The target is a response regulator receiver domain-containing protein from Flavisolibacter ginsengisoli.

Target sequence: MNYLLQTIFEKEYRFVPVADVFQATHQLRINKQIGALIVDVDFQPQQSWELIQHIKSSRLFKIPVIVLATENNDSVKQKSYEFELDEIFFKPFNPVDLIAAIKNLTSETMLSNV

Starting binder: DALDLLSRYLYPRVFVGAGGNGPVIQYYQYPSSLEEAIEELRTDATSFLRFAASLRREGDREESRFYFREALRVLREARRLARELAAQ

Here is the predicted structure of the unmutated complex.
Amino acid sequence: MNYLLQTIFEKEYRFVPVADVFQATHQLRINKQIGALIVDVDFQPQQSWELIQHIKSSRLFKIPVIVLATENNDSVKQKSYEFELDEIFFKPFNPVDLIAAIKNLTSETMLSNV
Amino acid sequence: DALDLLSRYLYPRVFVGAGGNGPVIQYYQYPSSLEEAIEELRTDATSFLRFAASLRREGDREESRFYFREALRVLREARRLARELAAQ
């Protein structure tokens, strides 16, 4: 997944890949230019959903959250409903759809000022 | 090459930078086994193939061919890891 995203987006976006909740939270605190969070929940889903809950419940972070998951199982369906996710994509997905979602969620601020 | 590709799937990396279109955080958990790495590579290859097909339909033949080659590269690495797993 990390290679896929970097390969498709490296011309237009700079990704900050992080390996755990502490790294993600730290990057969000020190880099106010971060416009979105992409969370792959397939590996260590408890930690991934804890990060999502932290971001969604916090008034300090007002960024869109995009979730990537391998299968639309009952756990993912329940959490998607509970957290009111901005976007969710099931692997394998078509990157055209992810590109459109990121553009809509991240570039709207700049478009509103032009 | 194969070591660079594998390192991107097996090691977390932090990239910090500002682009013209704004930075995006990717929260990534790396695979804990060869089986998981192989499955992730195969899943990524399918996404590359779908992207290549969409680009071809829109007339972007050169970019379509690039992502088709990326799908093949990722599948070759998955095959290499599958052989390594079978040898265990």

All structures and outcomes here are computed, not measured by experiment.

## Candidate 1

Problem: Binder Arg13 grazes target Gln6, Pro17 and Val18, Asp44 hydrogen-bonds to the target's Met1 backbone, and Glu63 forms a salt bridge with target Lys11. How would you describe the impact of Arg13→Ile + Asp44→Lys + Glu63→Leu on binding?

Solution: Strongly negative, by prediction. No reliable complex emerges, possibly because both acidic contacts are lost. The starting design remains the reference, our best so far.

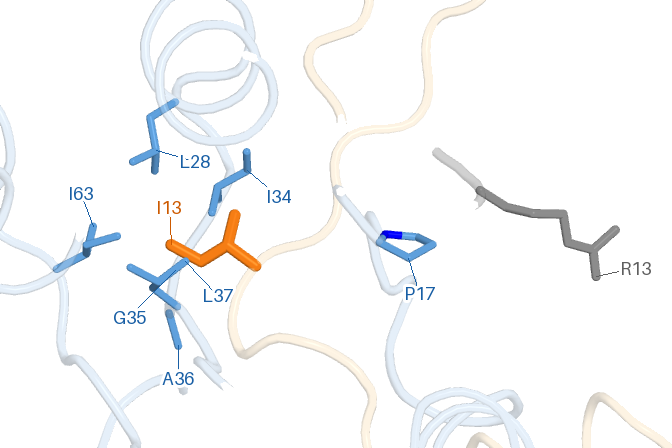
Arg13→Ile overlaid on the reference pose near target Pro17 and Ile34, with the old side chain gray, the new orange and target residues blue. Only one of the repeated predictions is pictured each time, with dashes for its possible hydrogen bonds; a bond that most other predictions lack is treated as absent in the text.

## Candidate 2

Problem: Binder Pro23 rests against target Gln33 and Ile34, and Tyr27 against target Val18, Ala19, Asp20, Val39, Ser48 and Leu51. Both pair with the target through backbone hydrogen bonds. Does Pro23→Asp + Tyr27→Phe raise, lower or preserve predicted binding?

Solution: It lowers it sharply, leaving the placement uncertain. Either the added charge or the missing hydroxyl could be responsible.

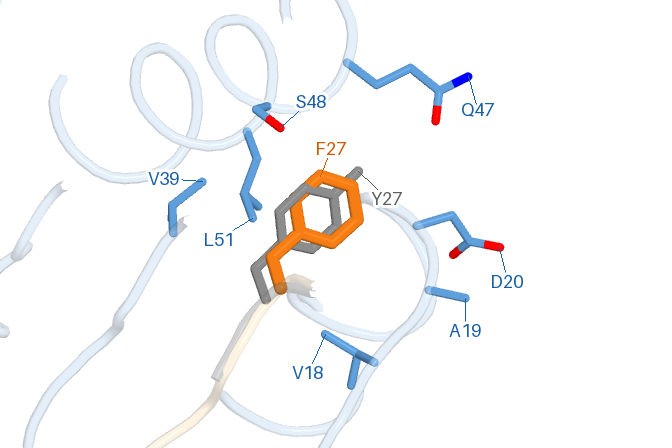
Tyr27→Phe among target Val18, Asp20, Ser48 and Leu51.

## Candidate 3

Problem: Binder Val14 brushes target Val16, Pro17 and Val18. Ser47 meets target Leu4, Pro95 and the Phe93 backbone. In which direction does Val14→Leu + Tyr27→Gln + Ser47→Arg push modelled binding?

Solution: Steeply downward, with no dependable pose. Glutamine may fill the tyrosine's site poorly, or arginine may crowd the serine's.

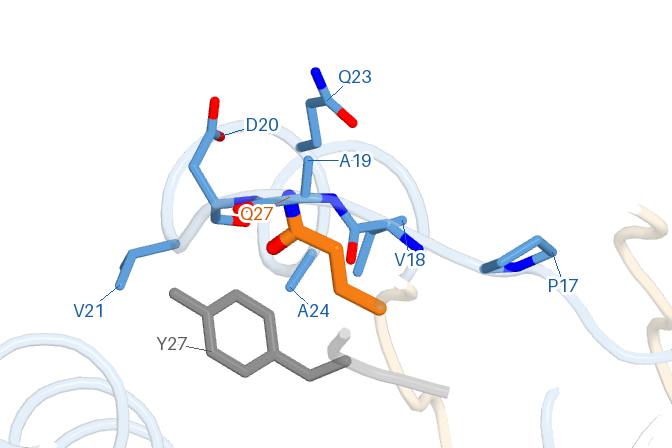
Tyr27→Gln overlaid on the reference pose near target Val18, Ala19 and Asp20.

## Candidate 4

Problem: Binder Gln29 hydrogen-bonds to the target's Ala19 backbone, and Thr43 touches target Lys91 and Pro92. Phe48 covers target Tyr3, Leu4, Thr7 and Ile8, while Phe51 covers target Ile8, Pro95, Val96 and Ile99. Is Gln29→Ile + Thr43→Val + Phe48→Trp + Phe51→Trp likely to gain or lose affinity?

Solution: It is predicted to lose a great deal, and no convincing complex forms. The tryptophans may be too bulky for this patch.

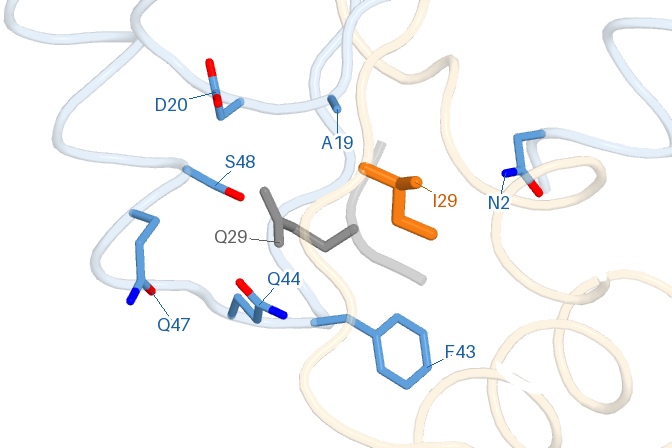
Gln29→Ile near target Ala19, Phe43 and Gln44.

## Candidate 5

Problem: Binder Gly22 skims target Tyr13 and Gln33, and Val24 nestles among target Tyr13, Phe15, Ala36 and Ile38. Gln29 also touches target Phe43 and Gln44, and Arg73 hydrogen-bonds to target Tyr3. Does Gly22→His + Val24→Thr + Gln29→Ser + Arg73→Leu improve predicted binding?

Solution: No, it is roughly neutral, and the reference stays. The binder shifts: His22 grazes target Thr106, Thr24 and Ser29 make only faint contact, and Leu73 makes none steadily. These thinner contacts do not explain the unchanged result.

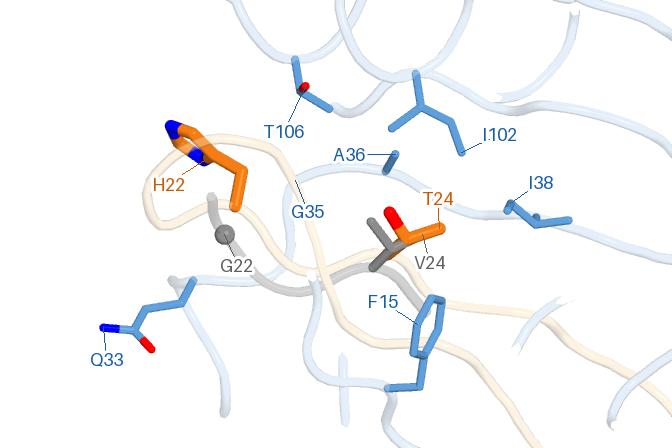
Val24→Thr + Gly22→His near target Phe15, Ile38 and Thr106.

## Candidate 6

Problem: Binder Pro12 lightly touches target Ala19, and Phe15 lies against target Pro17. What impact is Pro12→Phe + Phe15→Ile expected to have on binding?

Solution: A heavily negative one, without a trustworthy pose. The loop may need proline's rigidity or the aromatic ring at 15.

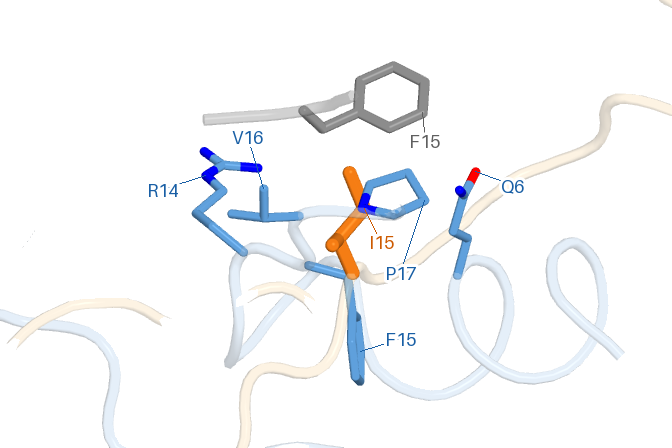
Phe15→Ile overlaid on the reference pose near target Val16 and Pro17.

## Candidate 7

Problem: Binder Glu40 touches target Phe43 and sits near the like-charged target Asp40. Phe48 lies on the target's first helix. Indicate whether Glu40→Val + Phe48→Leu raises, lowers or preserves modelled binding.

Solution: It lowers it greatly, and the docking becomes uncertain. Any relief from repulsion is apparently outweighed, perhaps by leucine covering less of the helix.

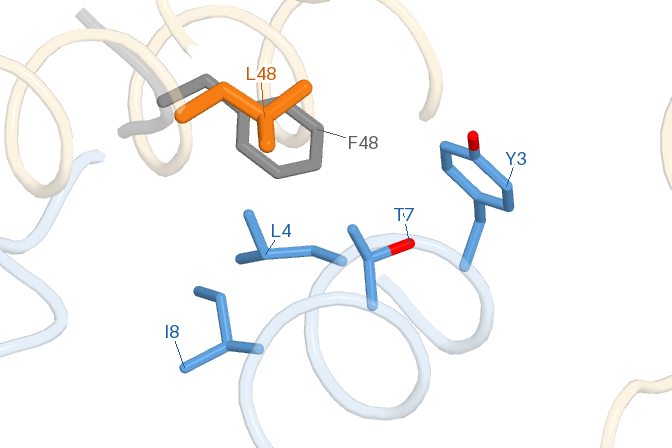
Phe48→Leu overlaid on the reference pose beside target Tyr3, Leu4, Thr7 and Ile8.

## Candidate 8

Problem: Binder Phe15, Asn21 and Gln29 touch target Pro17, Tyr13 and Phe43, respectively. Which way does Phe15→Trp + Asn21→Ala + Gln29→Val push predicted binding?

Solution: Far downward, with no credible placement. Disturbing the loops on both sides of the binder's pairing strand may be too much.

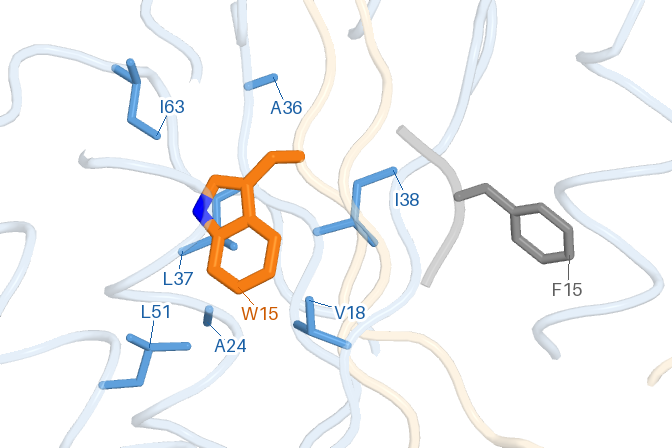
Phe15→Trp overlaid on the reference pose near target Val18, Leu37 and Ile38.

## Candidate 9

Problem: Binder Tyr11 has no lasting target contact, while Thr43 leans on target Lys91 and Pro92. Assess whether Tyr11→Ala + Thr43→Ser is likely to gain or lose affinity.

Solution: Likely neither; predicted affinity holds, and the reference is unchanged. Ala11 stays clear, Ser43 only brushes the same partners, and binder Tyr27 loses its backbone bond to target Asp40. Neither replaced side chain seems essential.

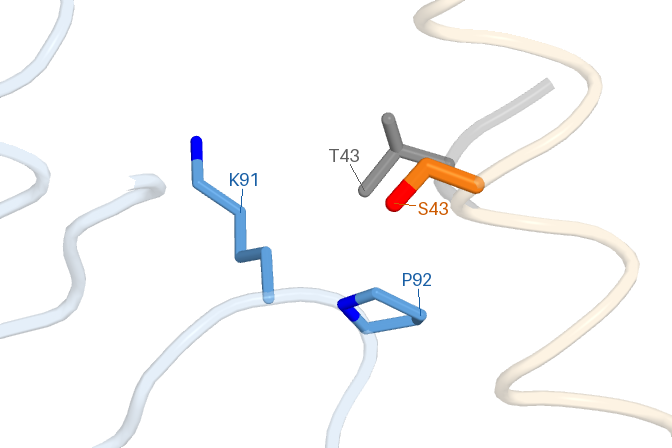
Thr43→Ser beside target Lys91 and Pro92.

## Candidate 10

Problem: Binder Arg50 contacts target Pro92 and Asn94, Tyr67 touches target Ile8, and Glu70 hydrogen-bonds to target Tyr3. Does Tyr27→Val + Arg50→Val + Tyr67→Trp + Glu70→Val improve binding?

Solution: No, predicted binding is much worse, with no reliable pose. Every candidate replacing Tyr27 has fared badly, which casts suspicion on that change without isolating it.

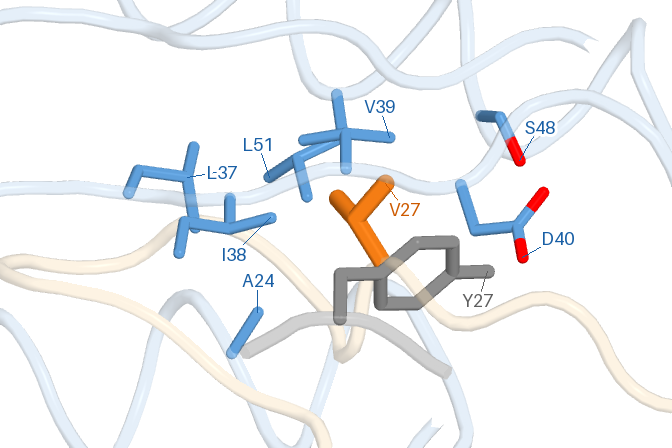
Tyr27→Val overlaid on the reference pose near target Val39, Ser48 and Leu51.

## Candidate 11

Problem: Binder Glu40 lies by target Asp40 and Phe43. How would you describe the impact of Glu40→His alone?

Solution: Severely negative, by prediction, with no settled complex. This isolates glutamate as much preferable to histidine despite the neighboring acid, something the reference's contacts do not explain.

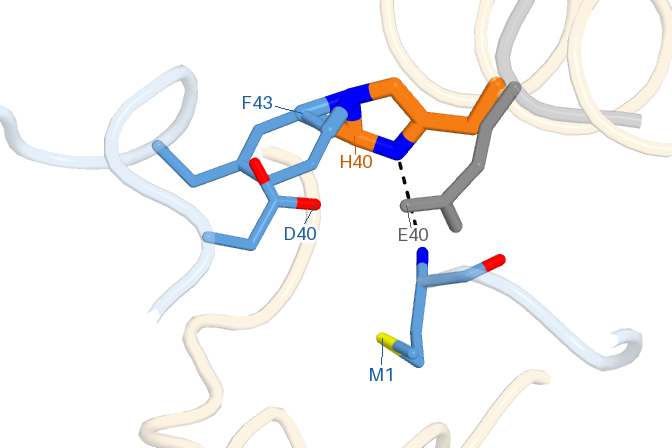
Glu40→His near target Met1, Asp40 and Phe43.

## Candidate 12

Problem: Binder Val16 grazes target Val16 and Gln27, and Pro23 meets target Gln33, Ile34 and Gly35. Does Val16→Ser + Pro23→Asp raise, lower or preserve predicted binding?

Solution: It raises it, and this becomes the reference. Ser16 has no steady contact, but Asp23 gains a salt bridge to target Arg14, a hydrogen bond to target Asn31 and a backbone bond to target Gln33. Aspartate offers a charge and a backbone NH that proline lacks, plausibly explaining the gain. That also points toward Tyr27→Phe as the trouble in candidate 2.

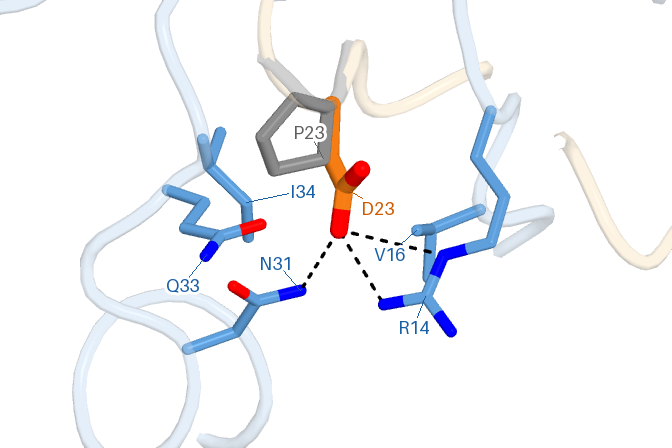
Pro23→Asp among target Arg14, Asn31 and Gln33.

## Candidate 13

Problem: Binder Asp23 holds those polar contacts, and Val24 sits against target Tyr13, Phe15 and Ile38. In which direction does Asp23→Met + Val24→Leu push modelled binding?

Solution: Sharply downward, leaving no dependable pose. Methionine cannot form the salt bridge, and leucine lacks the β-branching that favors strands.

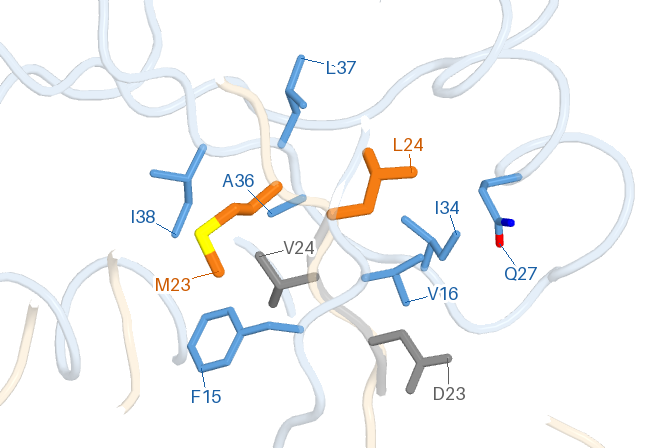
Val24→Leu + Asp23→Met near target Phe15, Ile34 and Ile38.

## Candidate 14

Problem: Binder Val14 now has no steady contact. Ile25 touches target Val18, Leu28, Ile34 and Leu37, and Arg50 hydrogen-bonds to the target's Pro92 backbone. Should Val14→Ser + Ile25→Ala + Arg50→Leu gain or lose affinity?

Solution: It is predicted to gain, so all three mutations enter the reference. Ser14 skims target Phe15 through Pro17, and Leu50 rests on target Asn94. Ala25 still touches target Ile34 and keeps its backbone bonds to target Ala36 and Ile38. A smaller residue might let the strand settle, but the contacts give no clear explanation.

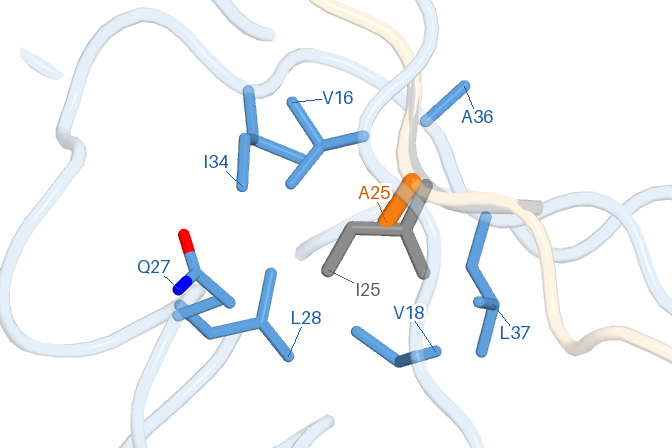
Ile25→Ala near target Leu28, Ile34 and Leu37.

## Candidate 15

Problem: Binder Val24 touches target Tyr13, Phe15 and Ile38, and Glu36 touches target Phe43. Ser33 makes no steady contact, and Arg73 just reaches target Tyr3. Does Val24→Ile + Ser33→Thr + Glu36→Asp + Arg73→Glu improve predicted binding?

Solution: Yes, and it becomes the reference. Ile24 additionally reaches target Phe9 and Ile102, Asp36 keeps its partner, and Thr33 and Glu73 stay clear. The binder's loop gains backbone bonds to target Asn2, Gln6 and Glu12. Isoleucine may fill the hydrophobic pocket better while retaining β-branching, though it is not tested alone.

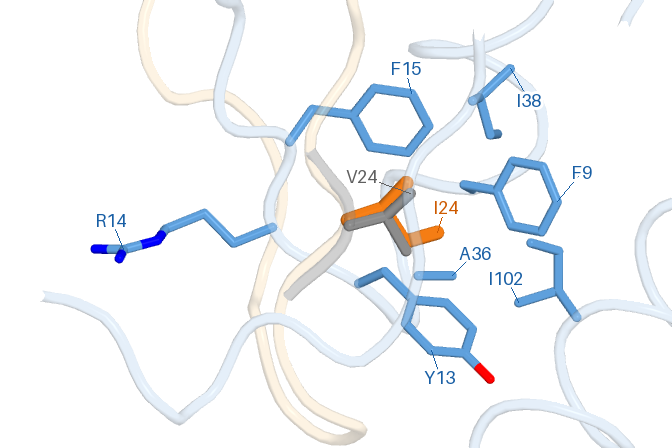
Val24→Ile among target Phe9, Tyr13, Ile38 and Ile102.

## Candidate 16

Problem: Binder Gln26 hydrogen-bonds to target Asn2 and touches target Leu5 and Phe15. What is the expected impact of Gln26→His on binding?

Solution: Positive, most likely, so the mutation is kept. His26 preserves those contacts and adds target Met1 and Ile38. Binder Tyr27 has its backbone bond to target Asp40 again, while loop contacts rearrange. The ring probably fills more space without sacrificing hydrogen bonding.

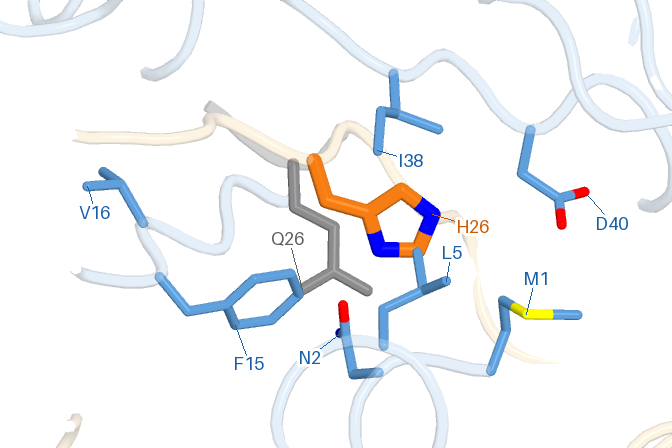
Gln26→His among target Met1, Asn2, Leu5 and Ile38.

## What the predictions favor

Candidate 16 is the best overall, combining the mutations of candidates 12, 14, 15 and 16. It is predicted to bind far better than the starting design.

Final binder: DALDLLSRYLYPRSFSGAGGNGDIAHYYQYPSTLEDAIEELRTDATSFLLFAASLRREGDREESRFYFREALEVLREARRLARELAAQ

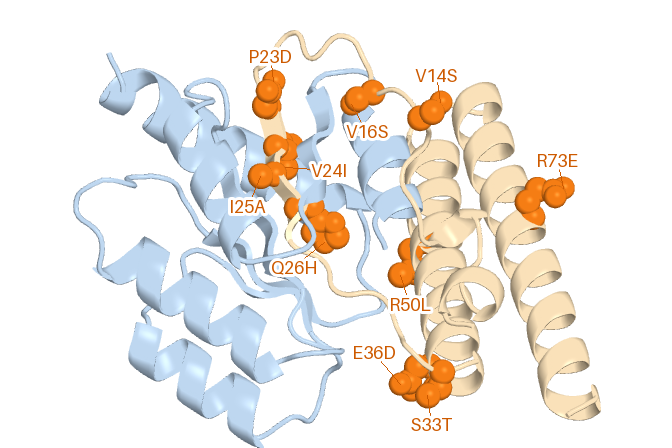
The final complex, with the target pale blue, the binder pale orange and mutated side chains as orange spheres.

The predictions favor a binder strand, residues 23–27, paired with target backbone on both sides. Position 23 suits aspartate, which keeps its bond to target Asn31 in the final model, though not its salt bridge. Position 24 suits a β-branched hydrophobe, 25 can be small, 26 favors histidine's polar ring, and 27 is best left as tyrosine.

On the binder's helices, the models support keeping small Ser47, with Phe48 and Phe51 over the hydrophobic surface around target Leu4, Ile8 and Pro95. Acidic Asp44, Glu63 and Glu70 meet target Met1, Lys11 and Tyr3. Binder Glu40 ends up in a salt bridge with target Lys91, a possible reason for its value.

Avoid histidine at binder position 40. Be wary of replacing Tyr27 or resizing Phe15, Phe48 and Phe51, although those warnings rest only on combined mutations.